# Sequence changes in an antibody Fv against a DUF4440 domain protein

The target is a DUF4440 domain-containing protein from Burkholderiaceae.

Target sequence: MQEDFQQAVEAIERVRCEATLGDDWTTLAQIFSNELAFVHSTGYVHDKIGYLDFLRTRVKTLRISRPASPTCKIMRGGVLVFGPIDQQMERRADAGIVNVSGWTTQLWTRNDNAWKLIHQQSTRRSE

Starting Fv, numbered sequentially along each chain: VH: EVQLQESGPGLVKPSETLSLTCTVSGFSLTQYAVSWVRQPPGKGLEWLGVMTVGSRALYNSVFKSRLTISKDNSKNQVSLKLSSVTAADTAVYYCARPGDEYDPRYYWGQGTLVTVSS VL: DIVLTQSPDSLAVSLGERATINCRASESLLADGINYLHWFQQKPGQPPKLLIYRASTRLSGIPDRFSGSGSRTDFTLTISSLQAEDVAVYYCHQSLNRPPTFGGGTKVEIK

This is the structural model for those sequences.
Amino acid sequence: MQEDFQQAVEAIERVRCEATLGDDWTTLAQIFSNELAFVHSTGYVHDKIGYLDFLRTRVKTLRISRPASPTCKIMRGGVLVFGPIDQQMERRADAGIVNVSGWTTQLWTRNDNAWKLIHQQSTRRSE
Amino acid sequence: EVQLQESGPGLVKPSETLSLTCTVSGFSLTQYAVSWVRQPPGKGLEWLGVMTVGSRALYNSVFKSRLTISKDNSKNQVSLKLSSVTAADTAVYYCARPGDEYDPRYYWGQGTLVTVSS
Amino acid sequence: DIVLTQSPDSLAVSLGERATINCRASESLLADGINYLHWFQQKPGQPPKLLIYRASTRLSGIPDRFSGSGSRTDFTLTISSLQAEDVAVYYCHQSLNRPPTFGGGTKVEIK
Repeated sequence: MQEDFQQAVEAIERVRCEATLGDDWTTLAQIFSNELAFVHSTGYVHDKIGYLDFLRTRVKTLRISRPASPTCKIMRGGVLVFGPIDQQMERRADAGIVNVSGWTTQLWTRNDNAWKLIHQQSTRRSE
Repeated sequence: EVQLQESGPGLVKPSETLSLTCTVSGFSLTQYAVSWVRQPPGKGLEWLGVMTVGSRALYNSVFKSRLTISKDNSKNQVSLKLSSVTAADTAVYYCARPGDEYDPRYYWGQGTLVTVSS
Repeated sequence: DIVLTQSPDSLAVSLGERATINCRASESLLADGINYLHWFQQKPGQPPKLLIYRASTRLSGIPDRFSGSGSRTDFTLTISSLQAEDVAVYYCHQSLNRPPTFGGGTKVEIK
């Protein structure tokens, strides 16, 4: 039961990363809760529509990976996912490269048998 | 250390093709894009285009019909060709590696003056 | 294309006095909570040098007499106490939309 939730959330997080890399806006829209708050490591906050527009119009994700498996904590009302992430993005305006080594904290909720990302908090890793 | 250096002829005749090479060191063209920017004497800076990591060139539409940017990853070189030049194309030409949100520093070449004159 | 209009075209300021340079964008440069407006300094025979990025953040190593302010379409670069080494041309630059564009420049001289 608890391992089943952990496996399901790990699988959907991989789908989120693959969809981001592949410009699969339909899949991302299905994964994101309408109540999504996406907090960038720069401190800016997008809602669902704003974050999808950001991915479509400002950056192209060239690489996204998790260098270590995230930890999952099963909680009343959801699953907390914490772990490192590496991203390489290309700005659509000038093709400048943005390399991010970060920590993510995510909250996933279960709604009508579907897992939805309701919150992502990103912090730059120290180097 | 990150360095970019432009090279090519300093004098080009009208109607001919301006051809420049940017040689880079301290980074890989498979990991960073390189832009071309020019500056006519006494005037401002104009972005010409960029060679992306994926080897696709993107151009300022004003110049697109005359401009070709290419690269050779093994030689660490990005090339610029501008055809059918006129006196209006006289400028200092720079190659540059754009900054990002976490390292905003731009890395510029020294620039090379190209004069279009008979 | 986003047009950046700088004013004045040139500015003569006494040593130790304040220099103020304006940049107006034809479209808002605010997106994602960020103003994609940057300030460069250029001395003769040199490439441009970044001073201020994202409207107001000073690059490490830049003296604190340089400051940037403004949002959306109206931006200001201020040199609070002009030094001799600050004689240069100053450019604003936007990185929001392709093509990235530059202002026409403001030449700062000692009066």

All structures and effects on binding described here are computed predictions, not measurements.

1. The first mutant combines light G33S in CDR-L1 with light N97Q in CDR-L3, and its predicted binding is weaker than that of the starting design. Light Ser33 rests against target Tyr44, which the glycine only grazed. Light Gln97, however, loses the asparagine's hydrogen bond to target Arg58 and merely brushes target Ala93. The longer amide may be poorly placed for that bond, and the starting design is kept.

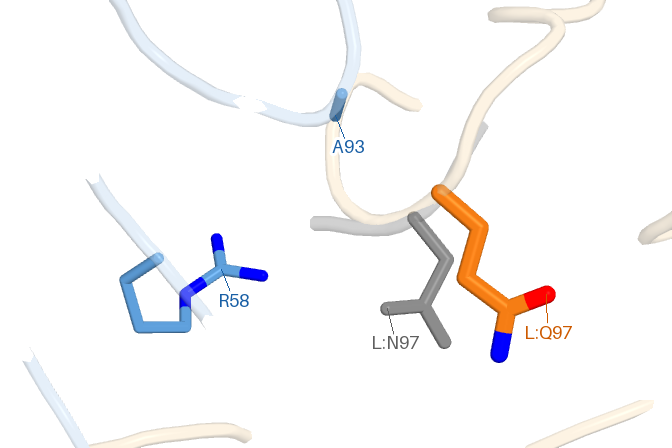
Light N97Q beside target Arg58 and Ala93, with the old side chain in gray, the new one in orange and target residues in blue. Dashes in these pictures mark polar contacts in a single prediction; the text counts only contacts that most of the models share.

2. Heavy V53I in CDR-H2, together with light L96Y in CDR-L3, is predicted to be helpful. Heavy Ile53 keeps the valine's contact with target Ile97 and also reaches target Leu62. Light Tyr96, like the leucine, lies against target Arg58 and hydrogen-bonds to it through the backbone. Fuller coverage of the target's aliphatic patch plausibly outweighs a lost contact between heavy Tyr102 and target Val100. Both changes are carried forward.

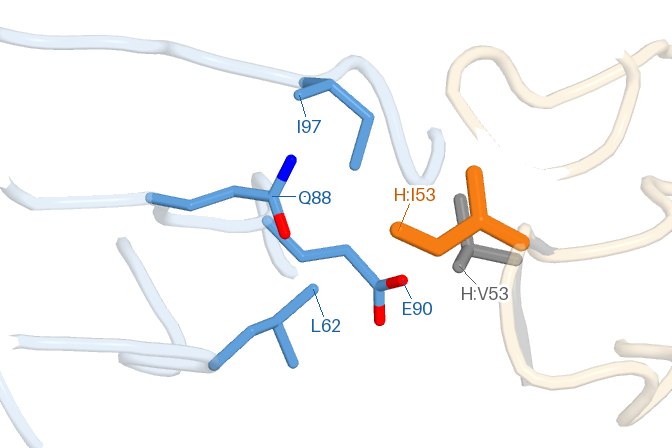
Heavy V53I among target Leu62, Gln88, Glu90 and Ile97.

3. Heavy L58F in CDR-H2 and heavy D100S in CDR-H3 are predicted to be harmless, leaving the mutant about level with the best design so far. Neither residue at heavy position 58 engages the target consistently. Heavy Asp100 only skims target Arg91 and Ile97, and the serine skims just the latter, so the acid seems to contribute little. Neither change is adopted.

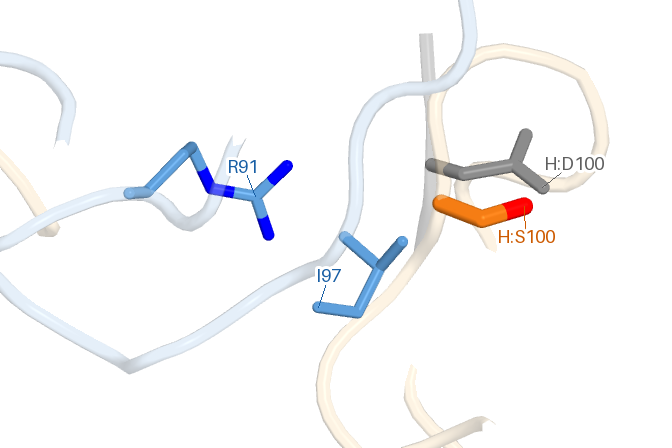
Heavy D100S near target Arg91 and Ile97.

4. With heavy G99S in CDR-H3 and light D32Y in CDR-L1, predicted binding is weaker. Heavy Ser99 preserves the backbone hydrogen bond to target Arg91. Light Tyr32 still meets target Tyr44, His46 and Phe54 and adds target Arg58, but it trades the aspartate's hydrogen bond to target His46 for one to target Asp53. That trade may be unfavorable, or the heavy loop may need glycine's flexibility. Both changes are dropped.

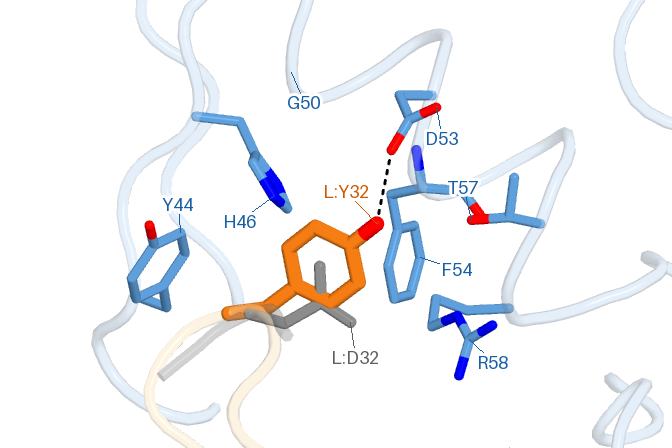
Light D32Y with target Tyr44, His46, Asp53, Phe54 and Arg58.

5. The pair light G33F and light Y96F is predicted to be harmful and is not kept. Light Phe33 finds no stable partner on the target, giving up the glycine's faint contact with target Tyr44. Light Phe96 holds target Arg58 as the tyrosine did, while heavy Glu101 and Tyr102 gain contacts with target Thr42 and Val100, respectively. These contacts do not readily explain the decline.

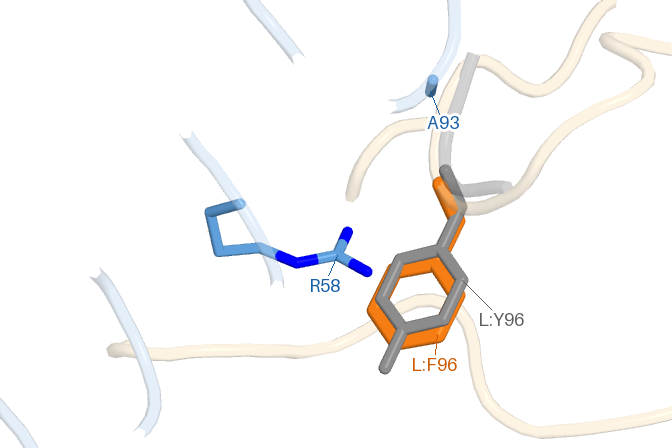
Light Y96F next to target Arg58 and Ala93.

6. Heavy P98M in CDR-H3 and light D32F make predicted binding much weaker. In the best design so far, heavy Pro98 lightly touches target Arg91, Asp94 and Gly96, while light Asp32 sits against target Tyr44, His46 and Phe54 and hydrogen-bonds to the histidine. Phenylalanine's side chain cannot supply that bond, but the mutant cannot be placed reliably on the target, so the cause is uncertain. It is discarded.

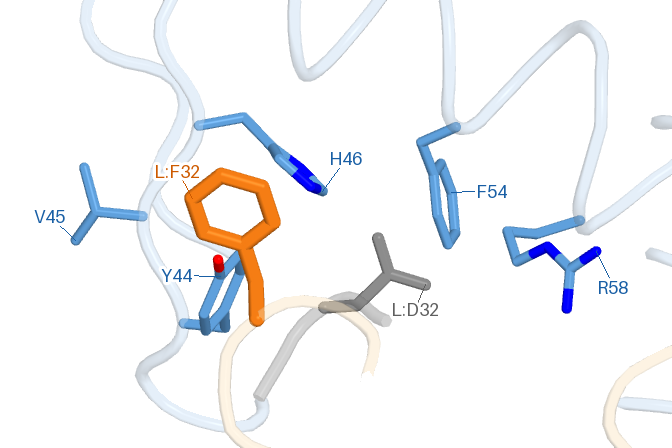
Light D32F laid onto the earlier design's pose, with target Tyr44, His46, Phe54 and Arg58.

7. Heavy Y32D in CDR-H1 with light P100I in CDR-L3 is predicted to be very harmful. Local contacts look much the same: heavy position 32 still grazes target Ile97, and light position 100 still leans on target Asp94. Yet the Fv shifts on the target, and light Asn97 loses its hydrogen bond to target Arg58. The proline or the tyrosine may help hold the loops in position, and both are retained.

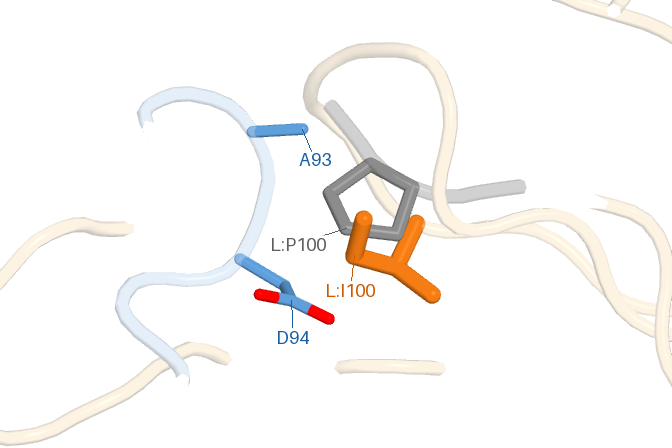
Light P100I beside target Ala93 and Asp94.

8. For heavy Q31S in CDR-H1 and heavy P98V, predicted binding is stronger. Heavy Ser31 stays at the edge of target Ile97 and sheds the glutamine's marginal contact with target Gln88. Heavy Val98 settles against target Asp94 and Gly96, which the proline hardly reached. A compact branched side chain appears to suit this stretch of the target, although its effect is not isolated. The mutant becomes the best design so far.

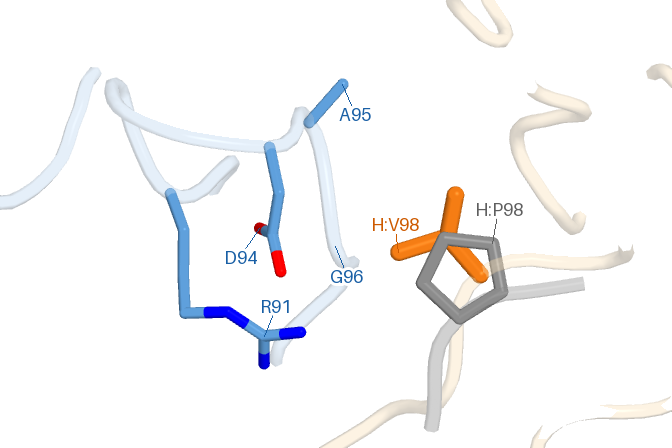
Heavy P98V with target Arg91, Asp94, Ala95 and Gly96.

9. Combining heavy E101N in CDR-H3 with light G33A is predicted to be helpful. Heavy Asn101 keeps the glutamate's contact with target Val98, forms a backbone-to-backbone hydrogen bond with target Ile97 and bonds to the backbone of target Asn99. This suggests that the loop now pairs with the edge of a target strand. Light Ala33 turns the glycine's glancing contact with target Tyr44 into close packing, while light Asp32 loses its packing against target Phe54. Either change could account for the gain, and both are carried forward.

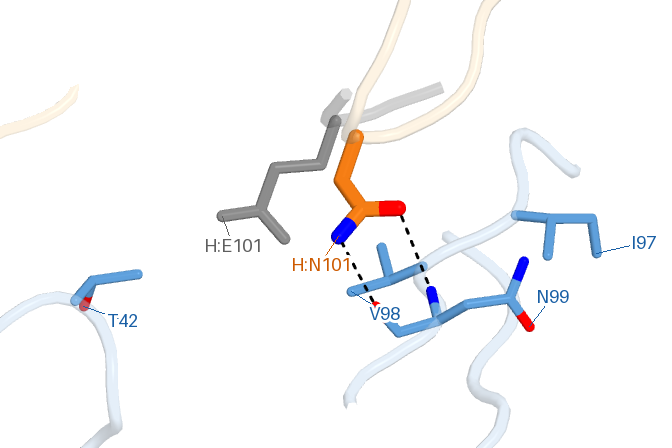
Heavy E101N alongside target Thr42, Ile97, Val98 and Asn99.

10. Heavy Y102I and heavy Y106T, both in CDR-H3, leave predicted binding about the same. Heavy Tyr102 lies against target Asn99 and hydrogen-bonds to its backbone, and heavy Tyr106 brushes target Asp94. Neither replacement makes a lasting contact, so these interactions appear dispensable. The best design so far keeps its tyrosines.

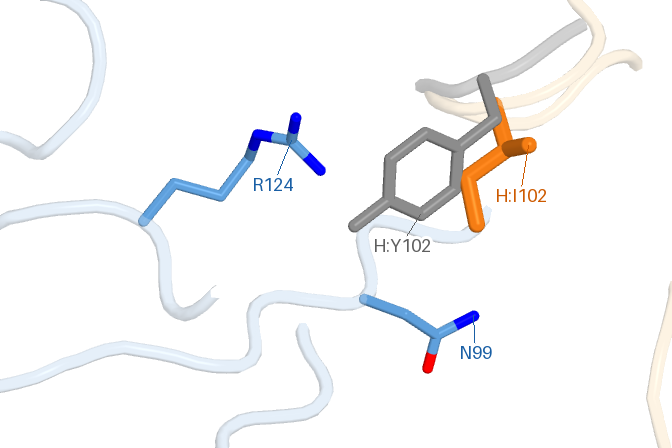
Heavy Y102I near target Asn99 and Arg124.

11. The mutant carrying heavy V50H in CDR-H2 and light S95R in CDR-L3 has much weaker predicted binding. Heavy His50 adds target Asp94 to the valine's contact with target Ala95. Light Arg95 forms a salt bridge with target Asp94, which the serine scarcely touched, but it also brings a positive charge close to target Arg91. Heavy Val98 loses its packing against target Asp94. Repulsion and crowding probably outweigh the salt bridge, and the changes are dropped.

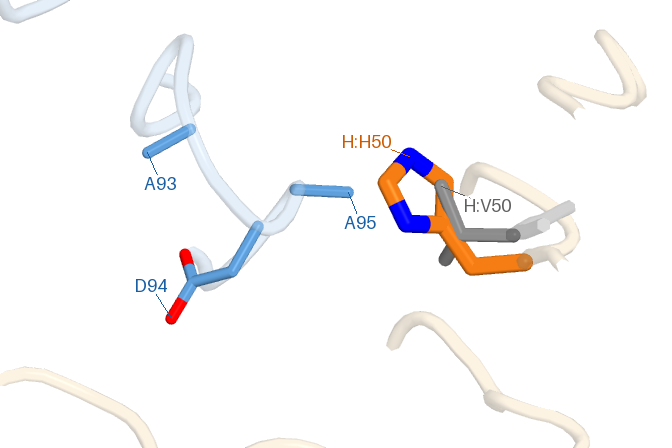
Heavy V50H beside target Ala93, Asp94 and Ala95.

12. Heavy V98L and light D32G are together predicted to be harmful. Heavy Leu98 meets target Asp94 and Gly96 as the valine did, but heavy Asn101 loses its backbone pairing with target Ile97. Light Gly32 gives up the hydrogen bond to target His46 and the close packing there and at target Tyr44. New contacts from light Ala31 to target Arg58 and from light Ile34 to target Tyr44 apparently do not make up for the lost bonds. Neither change is kept.

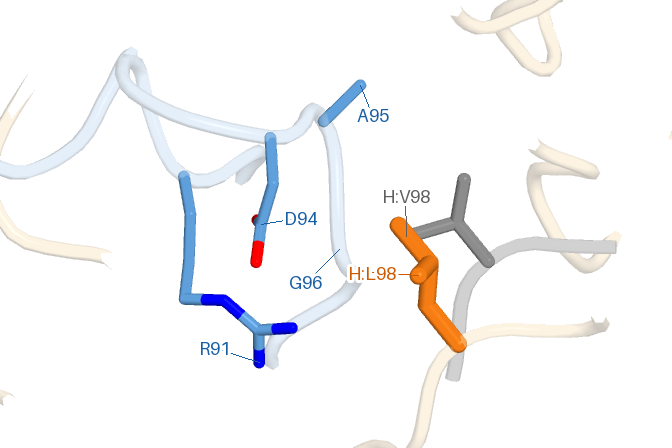
Heavy V98L with target Arg91, Asp94, Ala95 and Gly96.

13. With heavy A33L in CDR-H1 and heavy V50W, predicted binding is far weaker. The original alanine and valine both fit against target Ala95. Enlarging both may leave no room for that residue, although the mutant yields no dependable complex in which to check this. The smaller residues stay.

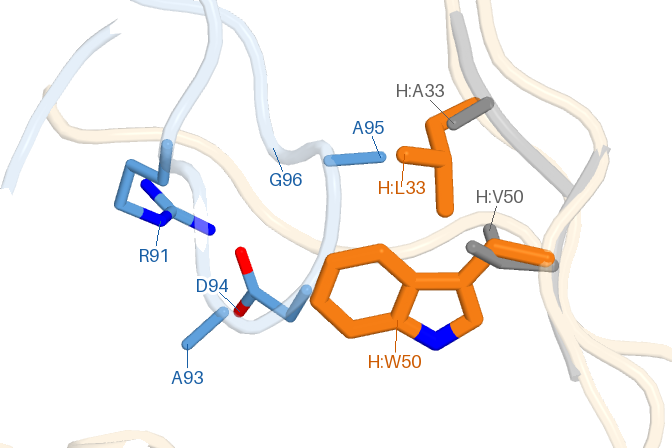
Heavy A33L and V50W laid onto the earlier design's pose, with target Arg91, Ala93, Asp94, Ala95 and Gly96.

14. Pairing heavy D100F with light A31I in CDR-L1 is predicted to be very harmful. Heavy Phe100, like the aspartate, only skims target Arg91 and Ile97. Light Ile31 presses against target Arg58, which the alanine just reached, while light Tyr96 loses its packing there. Heavy Tyr102 also lets go of target Asn99, though mutant 10 suggests that this alone costs little. The added bulk may disturb neighboring loops, and the mutant is set aside.

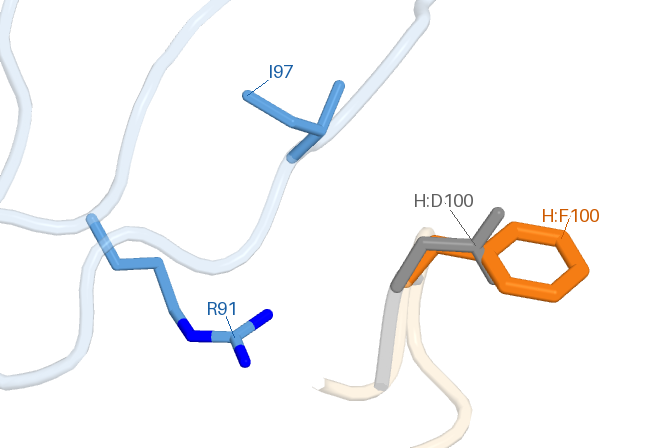
Heavy D100F near target Arg91 and Ile97.

15. Heavy N101S and light R98W in CDR-L3 give much weaker predicted binding. Heavy Ser101 loses the hydrogen bonds to target Ile97 and Asn99. Light Trp98 only brushes target Arg92 and Ala93, whereas the arginine bonded to the backbone of the former and lay against the latter. Heavy Val98 also loosens from target Asp94 and Gly96, and heavy Tyr102 loses its bond to target Asn99. This broad loss of bonding to the target backbone is a likely cause, and neither change is adopted.

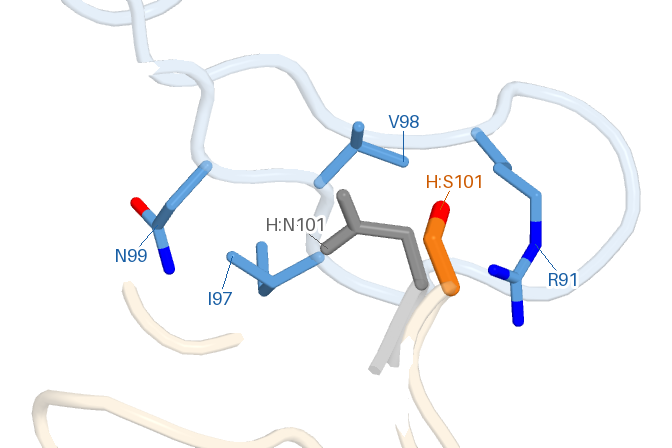
Heavy N101S alongside target Arg91, Ile97, Val98 and Asn99.

The best design overall is mutant 9, whose predicted binding is far stronger than that of the starting Fv and whose interface is modelled with confidence. It carries heavy Q31S, V53I, P98V and E101N, and light G33A and L96Y.

Final sequence: VH: EVQLQESGPGLVKPSETLSLTCTVSGFSLTSYAVSWVRQPPGKGLEWLGVMTIGSRALYNSVFKSRLTISKDNSKNQVSLKLSSVTAADTAVYYCARVGDNYDPRYYWGQGTLVTVSS VL: DIVLTQSPDSLAVSLGERATINCRASESLLADAINYLHWFQQKPGQPPKLLIYRASTRLSGIPDRFSGSGSRTDFTLTISSLQAEDVAVYYCHQSYNRPPTFGGGTKVEIK

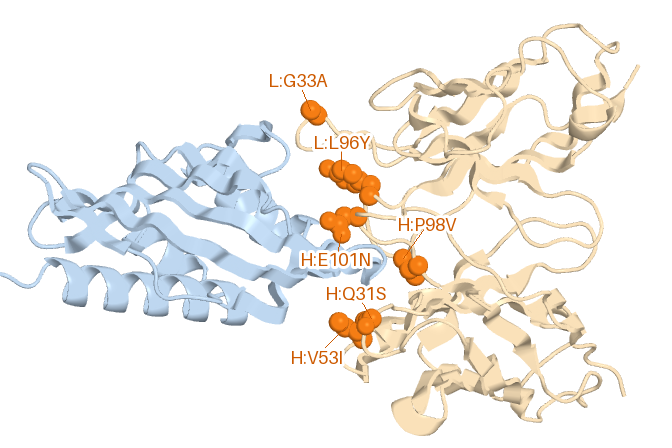
The final complex, with the target in pale blue, the Fv in pale orange and side chains that differ from the start as orange spheres.

The predictions favor a binder that closely follows the target's loop and strands from Arg91 to Asn99. Because changes come in pairs, preferences at single positions are inferences. Compact nonpolar residues, heavy Ala33, Val50 and Val98 and light Pro100, fit around target Asp94 to Gly96, and the aliphatic heavy Ile53 covers target Leu62 and Ile97. The backbone of heavy Gly99 bonds to target Arg91, while a short amide residue at heavy 101 and an arginine at light 98 bond to the target's backbone.

Elsewhere, the predictions favor light Asp32 for bonding to target His46, the small light Ala33 against target Tyr44, and light Tyr96 and Asn97 at target Arg58. Heavy positions 58, 102 and 106 appear tolerant, and heavy 100 accepts serine. The predictions argue against bulky side chains around target Ala95 or at light positions 31 to 33, added positive charge near target Arg91, and extra packing gained at the expense of the hydrogen bonds made by light Asp32, light Asn97 or heavy Asn101.